Trial notes on a minibinder against a Dabb family protein

The target is a Dabb family protein from an Acidimicrobiales bacterium, and the sequence used may be only one domain of it. The binder is a minibinder of 82 residues. Nothing here was measured in a laboratory: structures and changes in binding alike are computer predictions.

Target sequence: MAIRHVVCFKFVDDVDPASVEALRDALAELGASLGEVLTYELGRDVGANAASWDFAVSATFGDAAGYLSYRDNPRHQEIISEMVNPITAERVSVQFEL
Starting binder sequence: GNEENEEEQEEEIREVKAEIERIIRMIEDPNYDKVYVLRIIRRLLRRVKRMLRRASPRGRKRIRRLLRILYSLRNMVRGNDF

Predicted starting complex, target first:
């Protein structure tokens, strides 16, 4: 069964915009490089609603194993540790069947 | 902004720094209790957020730094399963 993974981030108040851009670029490169990733869309909130968080990733995989391969990918884990965790105040995610 | 408020703020910053150092020492043990450590971090986050709301202009930047350290520790301890 095809899977959609969505994650949303709320960054720290004083986040450096350059750090967000670097994160965006690294994730986009990762998503494009992995065969298990069918679609990979991400970006900053457009500012339409005051209560919206700051950034999201939406990606699809052919099955749960593809998602887990992406999740556990060493470069993905490195990006999380070095680029996500230092600037993120809150995060939430869900994986659901398409 | 008076000097009494600044002195109380300095003491709170020192206390939070000491707690952060204890957390760092605890997580050096690869078998540390994640649930216990996360509870401590969450309690400190609430405290530091209260401190930030009351902060003098001089203390605000230092308190924000404590907040960032605590978020980073929580993220690390929680794990990278997303």
């Amino acid at each position: 069964m095809a899977i959609r993974h969505v994650v949303c981030f709320k960054f720290v108040d004083d986040v450096d915009p350059a750090s967000v851009e670097a994160l965006r670029d690294a994730l986009a490169e990762l998503g494009a490089s992995l065969g298990e990733v069918l679609t990979y869309e991400l970006g900053r909130d457009v500012g339409a609603n005051a209560a919206s968080w700051d950034f999201a990733v939406s990606a699809t995989f052919g099955d749960a194993a593809g998602y887990l391969s992406y999740r556990d990918n060493p470069r993905h884990q490195e990006i999380i540790s070095e680029m996500v965790n230092p600037i993120t105040a809150e995060r939430v995610s869900v994986q659901f069947e398409l | 902004g008076n000097e009494e408020n600044e002195e109380e703020q300095e003491e709170e910053i020192r206390e939070v720094k000491a707690e952060i150092e204890r957390i760092i020492r605890m997580i050096e043990d690869p078998n540390y209790d994640k649930v216990y450590v996360l509870r401590i971090i969450r309690r400190l986050l609430r405290r530091v957020k209260r401190m930030l709301r009351r902060a003098s202009p001089r203390g605000r930047k230092r308190i924000r730094r404590l907040l960032r350290i605590l978020y980073s520790l929580r993220n690390m301890v929680r794990g990278n399963d997303f």

The site on the target combines three surfaces. Its strands supply His5, Val7, Phe9, Ala89, Glu90, Arg91 and Ser93; its helices supply Tyr67, Arg71, Asp72, His76, Gln77, Ile80, Ser81 and Val84; its loops supply Val12, Asp13, Asp14, Asn85, Pro86 and Thr88. There is thus a greasy patch around Phe9 and Ile80, an acidic stretch at Asp13 and Asp14, and basic side chains at Arg71 and Arg91. The starting binder meets this site mainly with its third helix and the tail that follows. Each trial mutates the reference, meaning the best design so far, and a mutation is carried forward only if its trial replaces the reference.

Trial 1 combines Y71L, N80Q and F82M. In the reference, binder Tyr71 on the third helix packs against target Val12 and Ala89. Binder Asn80, in the tail, hydrogen-bonds through its backbone to target Gln77 and through its side chain to Gln77, Ser81 and Asn85, and also rests on Ile80. Binder Phe82, at the chain end, sits among target Phe9, Ile80, Val84 and Arg91. Predicted affinity falls sharply, and the reference stays. The model gives no dependable placement for the new side chains. Losing two aromatic rings at once may weaken the packing, but the three effects cannot be separated.

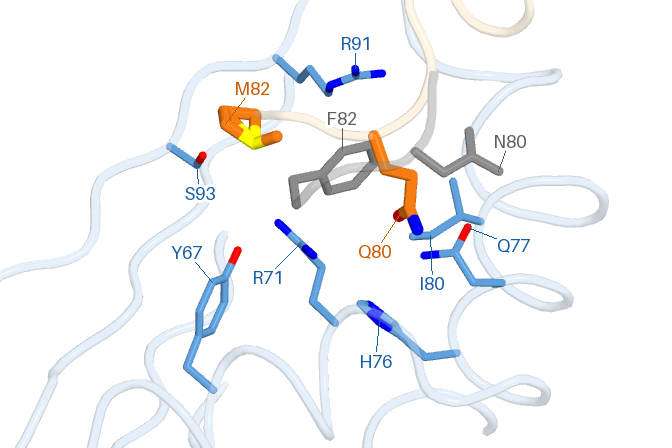
Close-up of F82M and N80Q laid onto the earlier design's pose, with the old side chains gray, the new ones orange and target residues including Tyr67, Arg71, Gln77, Ile80 and Arg91 blue. Only one of the repeated predictions is pictured each time, with dashes for its possible hydrogen bonds; some don't hold up in repeat predictions, and the text doesn't count them.

Trial 2 pairs N75H with D81P. Binder Asn75, on the third helix, packs on target Asn85, and its side chain hydrogen-bonds to the backbone of Asn85 and Thr88. Binder Asp81, in the tail, only grazes target Tyr67, Arg71 and Arg91. Predicted affinity drops by a large margin, and the reference is unchanged. No new contacts can be read with confidence. Histidine is bulkier than asparagine and may not fit the same small polar spot, though the proline could equally be to blame.

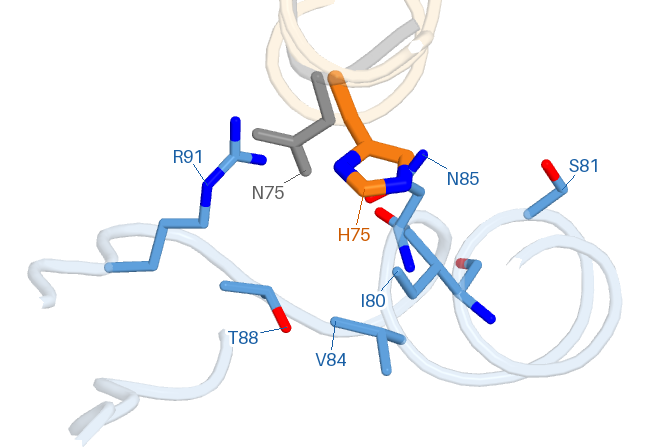
Close-up of N75H laid onto the earlier design's pose, with target residues Ile80, Ser81, Val84, Asn85, Thr88 and Arg91.

Trial 3 brings G79D, D81Y and F82Y. Binder Gly79, where the helix gives way to the tail, makes a backbone hydrogen bond to target Arg91. Asp81 has its light touch on Tyr67, Arg71 and Arg91, and Phe82 fills the greasy patch. The result is a steep fall in predicted affinity, so nothing is kept. The model is unsure where the altered tail goes. Glycine is the most flexible residue, and replacing it may disturb the turn, but all three changes lie close together and share the doubt.

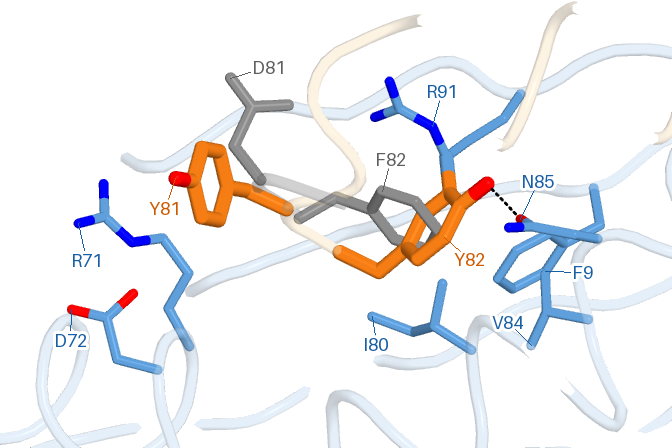
Close-up of F82Y and D81Y, with target residues including Phe9, Arg71, Ile80, Val84 and Arg91.

Trial 4 tests R68F, S72A and F82Y. Binder Arg68, on the third helix, packs on target Val12 and forms a salt bridge with Asp14. Binder Ser72, one turn along, makes slight contact with Asn85 and Pro86. Phe82 again starts in its packed position. Predicted affinity falls far below the reference, which stands. The new contacts remain unresolved. One likely cost is the lost charge pairing with Asp14, since phenylalanine is uncharged.

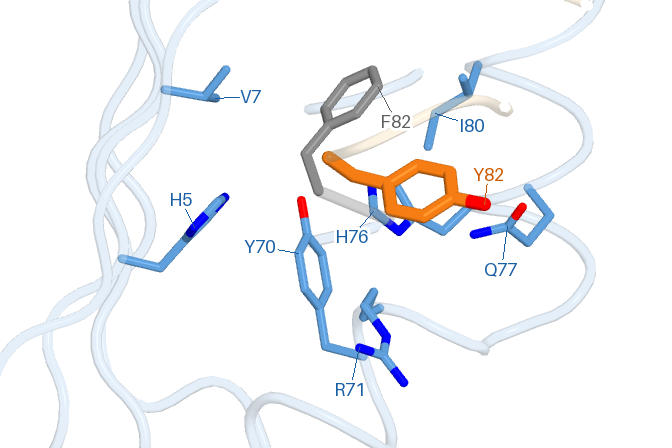
Close-up of F82Y laid onto the earlier design's pose, with target residues including His5, Val7, Arg71, Gln77 and Ile80.

Trial 5 consists of R68E and F82I. The first replaces the binder arginine that pairs with target Asp14; the second replaces the phenylalanine packed on Phe9, Ile80, Val84 and Arg91. Again predicted affinity falls heavily, and both mutations are dropped. No trustworthy pose emerges. Glutamate would bring a negative charge towards the negative Asp14, a probable source of repulsion, although the change at 82 may contribute.

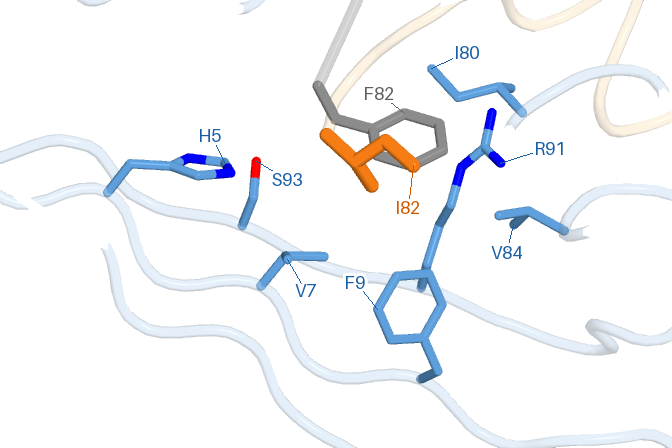
Close-up of F82I, with target residues including Val7, Phe9, Ile80, Val84 and Arg91.

Trial 6 joins R74F and F82G. Binder Arg74, on the third helix, forms a salt bridge with target Glu90, and its side chain hydrogen-bonds to the backbone of Ala89. Phe82 supplies the tail's greasy anchor. Predicted affinity collapses relative to the reference, which is retained. The contacts of the variant cannot be trusted. Phenylalanine cannot pair with Glu90, and glycine has no side chain to fill the greasy patch, so either loss could matter.

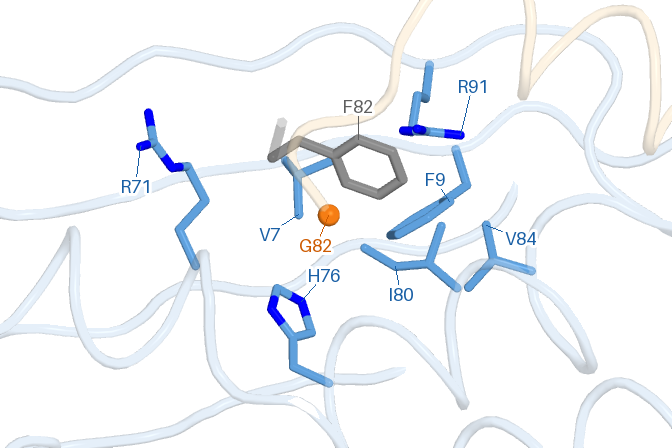
Close-up of F82G, with target residues including Val7, Phe9, Ile80, Val84 and Arg91.

Trial 7 alters three neighbours in the tail: N80Y, D81Y and F82M. The old Asn80 holds target Gln77, Ser81 and Asn85 by hydrogen bonds, Asp81 is a marginal contact, and Phe82 is buried against the target. Predicted affinity falls by a wide margin; the reference does not move. The tail has no settled position in the model. Tyrosine is much larger than asparagine and may crowd position 80, but the trial does not isolate that effect.

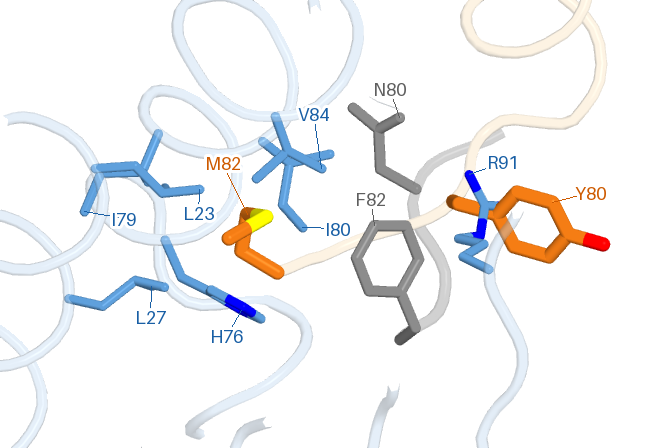
Close-up of F82M and N80Y laid onto the earlier design's pose, with target residues including Leu23, Leu27, Ile80, Val84 and Arg91.

Trial 8 places R74F beside N75M. Arg74 bonds to target Glu90 and the backbone of Ala89, while Asn75 bonds to the backbone of Asn85 and Thr88. A severe drop in predicted affinity follows, and the reference remains. No reliable new contacts appear. Both replacements are greasy and lack the polar groups of the originals, which probably leaves target polar groups unsatisfied.

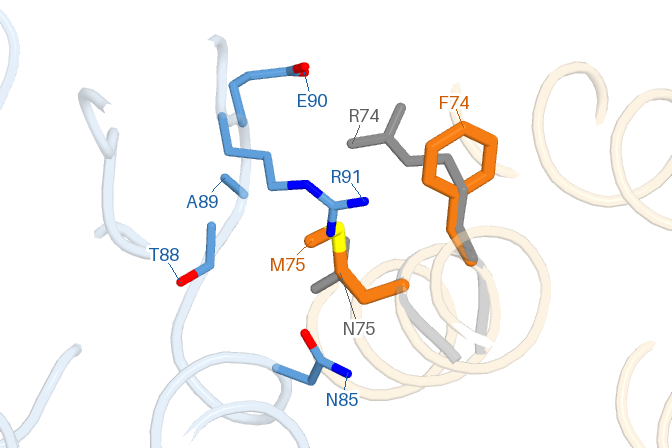
Close-up of N75M and R74F laid onto the earlier design's pose, with target residues Asn85, Thr88, Ala89, Glu90 and Arg91.

Trial 9 carries Y71F and D81E. Tyr71 packs on target Val12 and Ala89; Asp81 lies loosely near Tyr67, Arg71 and Arg91. Predicted affinity falls, clearly but less severely than in the trials above, and the reference holds. The pose is uncertain. Phenylalanine keeps the ring and glutamate keeps the charge, so the starting contacts do not explain the loss.

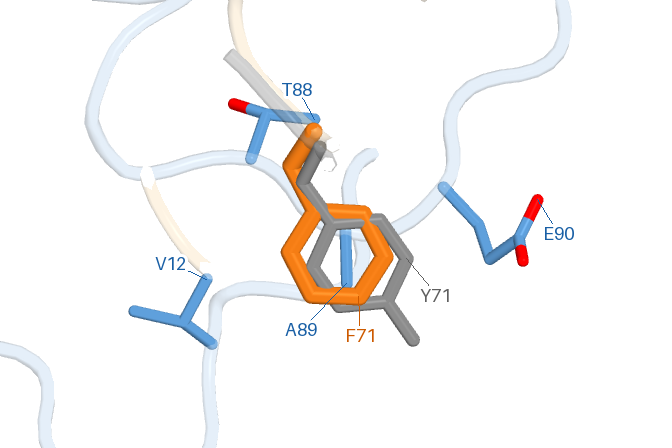
Close-up of Y71F, with target residues Val12, Thr88, Ala89 and Glu90.

Trial 10 tries M76N with F82L. Binder Met76, on the third helix, has only a faint contact with target Asn85. Phe82 packs on Phe9, Ile80, Val84 and Arg91. Predicted affinity is essentially level, and the reference is not replaced. Here the contacts are readable: Asn76 hydrogen-bonds to Asn85, and Leu82 still packs on Phe9, Ile80 and Arg91 but not on Val84. A plausible reading is that leucine is greasy enough to keep most of the packing, with the new polar contact perhaps offsetting the rest.

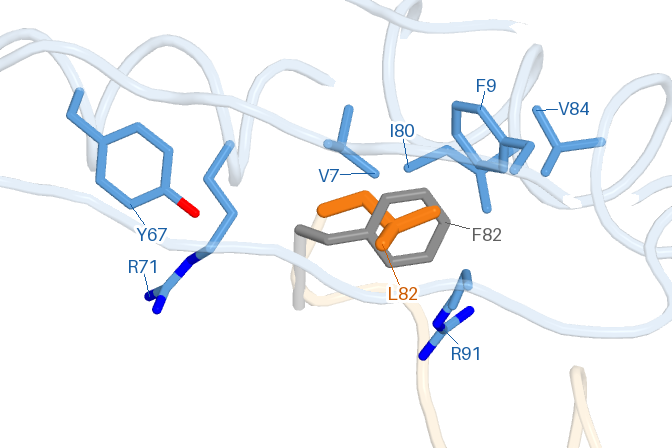
Close-up of F82L, with target residues including Val7, Phe9, Ile80, Val84 and Arg91.

Trial 11 sets R74I alongside F82Y. The first removes the binder arginine that pairs with target Glu90, and the second alters the ring in the greasy patch. Predicted affinity falls steeply, leaving the reference as it was. The model does not fix the new side chains in place. Isoleucine has no charge to offer Glu90, a likely cost, though the tyrosine's part is unknown.

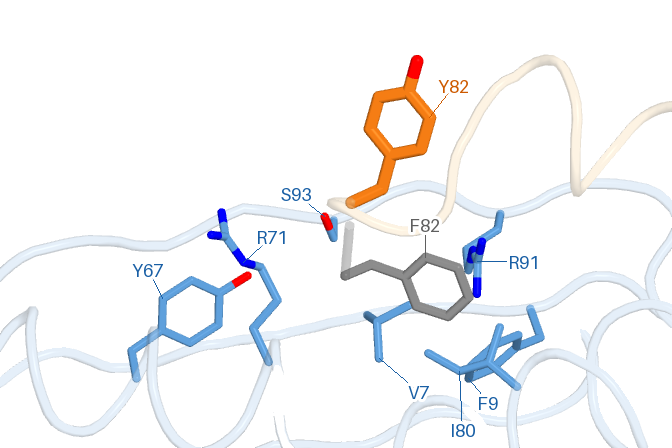
Close-up of F82Y, with target residues including Val7, Phe9, Tyr67, Ile80 and Arg91.

Trial 12 applies N75Q, R78E and F82S. Asn75 bonds to the backbone of target Asn85 and Thr88. Binder Arg78, near the helix end, lies close to target Arg91, a like charge. Phe82 packs in the greasy patch. Predicted affinity sinks far below the reference, which is kept. The new contacts are not dependable. Serine is small and polar, so lost packing at 82 is a reasonable suspect; whether R78E helps or harms by itself stays open.

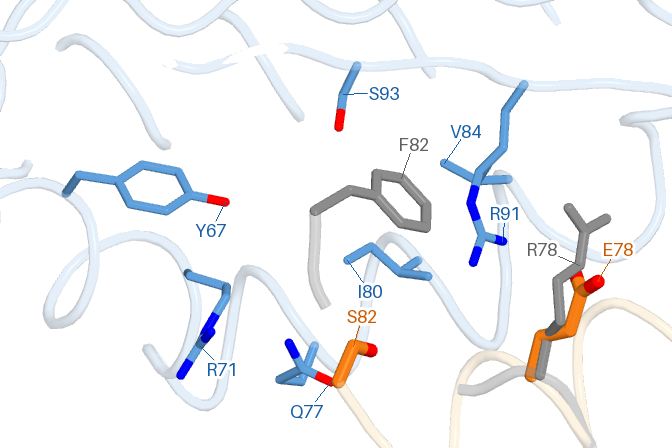
Close-up of F82S and R78E laid onto the earlier design's pose, with target residues including Tyr67, Arg71, Ile80, Val84 and Arg91.

Trial 13 introduces R68Q, Y71F and F82M. Arg68 pairs with target Asp14 and packs on Val12, Tyr71 packs on Val12 and Ala89, and Phe82 occupies the greasy patch. Predicted affinity falls a long way, and none of the three is adopted. No firm pose is found. Glutamine is polar but uncharged, so the salt bridge cannot survive, yet the other two changes may weigh as much.

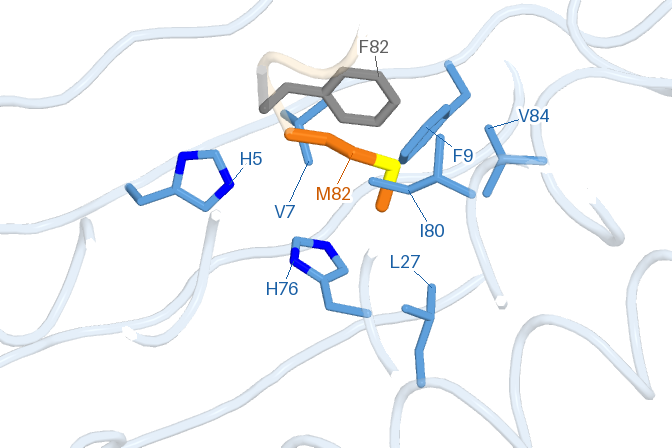
Close-up of F82M, with target residues including Val7, Phe9, Leu27, Ile80 and Val84.

Trial 14 makes S72Y and D81N. Ser72 has only slight contact with target Asn85 and Pro86, and Asp81 lightly touches Tyr67, Arg71 and Arg91. Predicted affinity rises sharply, and both mutations enter the reference. Tyr72 now packs on Asn85 and Pro86, while Asn81 keeps faint contacts with Tyr67 and Arg71. The larger aromatic side chain probably accounts for the added packing, but D81N may share in the gain.

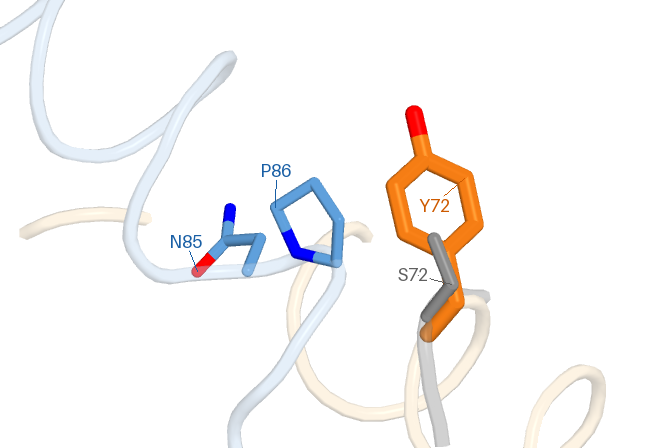
Close-up of S72Y, with target residues Asn85 and Pro86.

Trial 15 links R68E and M76Y. In the updated reference, Arg68 still packs on target Val12 and pairs with Asp14, and its side chain also hydrogen-bonds to the backbone of Pro86. Met76 grazes Asn85. Predicted affinity falls sharply, so the reference keeps its arginine and methionine. The variant has no clear placement. As before, glutamate near Asp14 sets like charges together, a probable penalty, with M76Y an unresolved second factor.

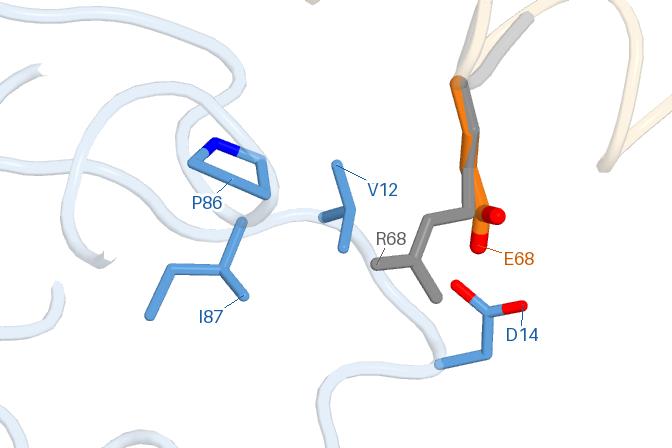
Close-up of R68E laid onto the earlier design's pose, with target residues Val12, Asp14, Pro86 and Ile87.

Trial 16 matches R68L with Y71T. Arg68 has its contacts with target Val12, Asp14 and Pro86; Tyr71 packs on Val12 and Ala89. Predicted affinity falls a great deal, and the reference survives. This time the contacts can be read: Leu68 packs on Val12 alone, and Thr71 on Ala89 alone. The likely cost is the loss of polar contact with Asp14 and Pro86 together with a smaller side chain at 71.

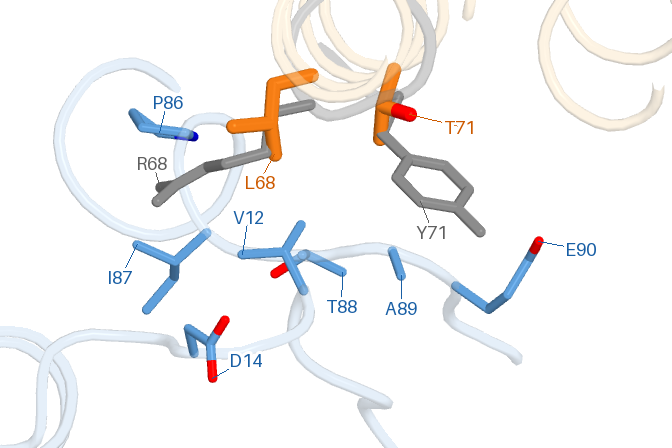
Close-up of R68L and Y71T, with target residues including Val12, Asp14, Pro86, Ala89 and Glu90.

Trial 17 puts R68N together with F82W. Arg68 packs on target Val12, pairs with Asp14 and bonds to the backbone of Pro86. Phe82 packs on Phe9, Ile80, Val84 and Arg91. Predicted affinity rises, and both mutations become part of the reference. Asn68 still packs on Val12 and hydrogen-bonds to Asp14, while Trp82 keeps every earlier partner and adds Val7. The wider aromatic surface plausibly helps, though the two mutations are not separated.

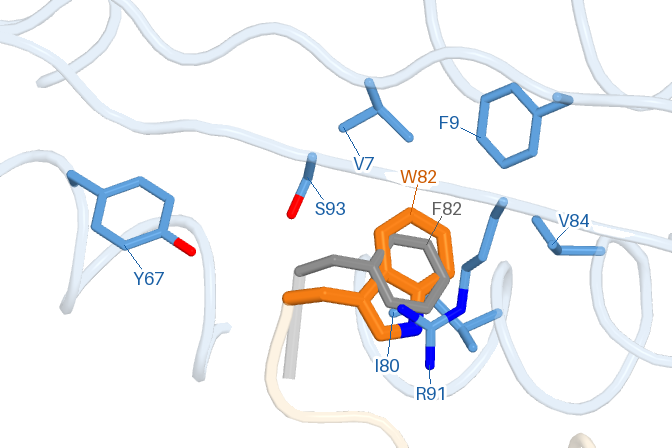
Close-up of F82W, with target residues including Val7, Phe9, Ile80, Val84 and Arg91.

Trial 18 includes G1S, L52K and M76V. Binder Gly1, at the start of the chain, and Leu52, on the second helix, have no lasting contact with the target; Met76 touches Asn85 only weakly. Predicted affinity rises once more, and all three are carried forward. Lys52 forms a salt bridge with target Asp13, Val76 keeps the weak contact with Asn85, and Ser1 stays clear of the target. Opposite charges meeting at Asp13 offer the most visible reason, but the trial does not prove it.

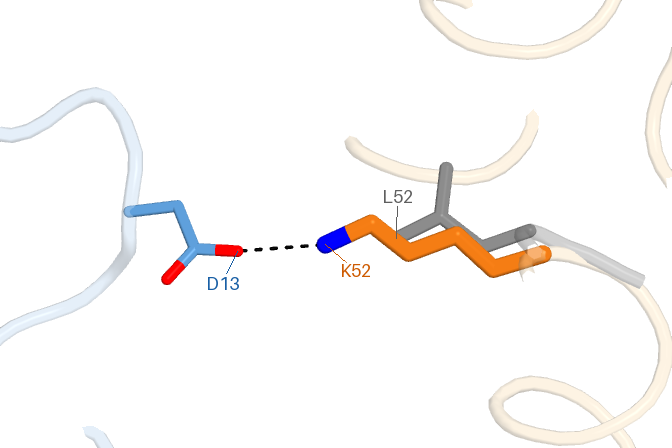
Close-up of L52K, with target residue Asp13.

The best design overall is the one from trial 18, and its predicted affinity is far above that of the starting binder. It carries G1S, L52K, R68N, S72Y, M76V, D81N and F82W.

Final binder sequence: SNEENEEEQEEEIREVKAEIERIIRMIEDPNYDKVYVLRIIRRLLRRVKRMKRRASPRGRKRIRRLLNILYYLRNVVRGNNW

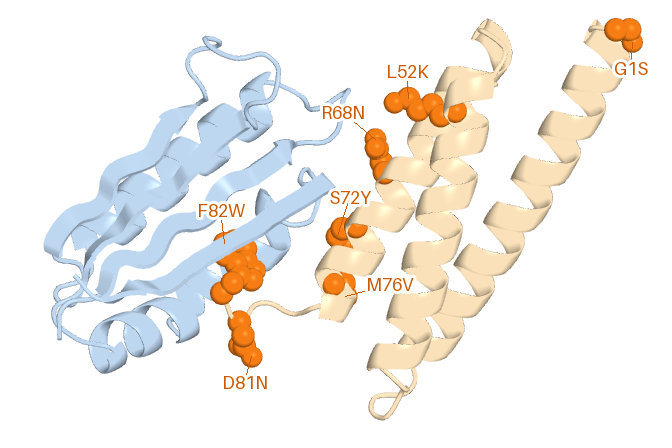
The whole final complex, with the target pale blue, the binder pale orange and the side chains that differ from the start shown as orange spheres.

What this target wants, as far as the predictions go, is a greasy anchor surrounded by well-matched polar contacts. At binder position 82 they favor a broad, greasy side chain against Val7, Phe9, Ile80 and Val84: tryptophan is in the best design, and leucine held level. Glycine, serine, tyrosine, methionine and isoleucine appeared only in trials that fell, always beside other mutations. At 72, tyrosine suits the surface of Asn85 and Pro86. At 71, tyrosine is best left alone, since every trial that replaced it fell.

The polar positions look demanding. Arg74 matches Glu90, and greasy replacements there coincided with large losses. Asn75 and Asn80 are favored as they are; larger substitutes never came out ahead, though never tested alone. Position 68 wants a polar partner for Asp14: asparagine serves in the best design, while glutamate, which brings a like charge, is one to avoid. A lysine at 52 can reach Asp13. Gly79 is probably safest unchanged, on the evidence of one combined trial.

Some positions remain unsettled. Position 76 seems tolerant of small changes, 81 carries asparagine in the best design without a proven role, and Arg78 still sits near the like-charged Arg91, with no trial that isolates an alternative.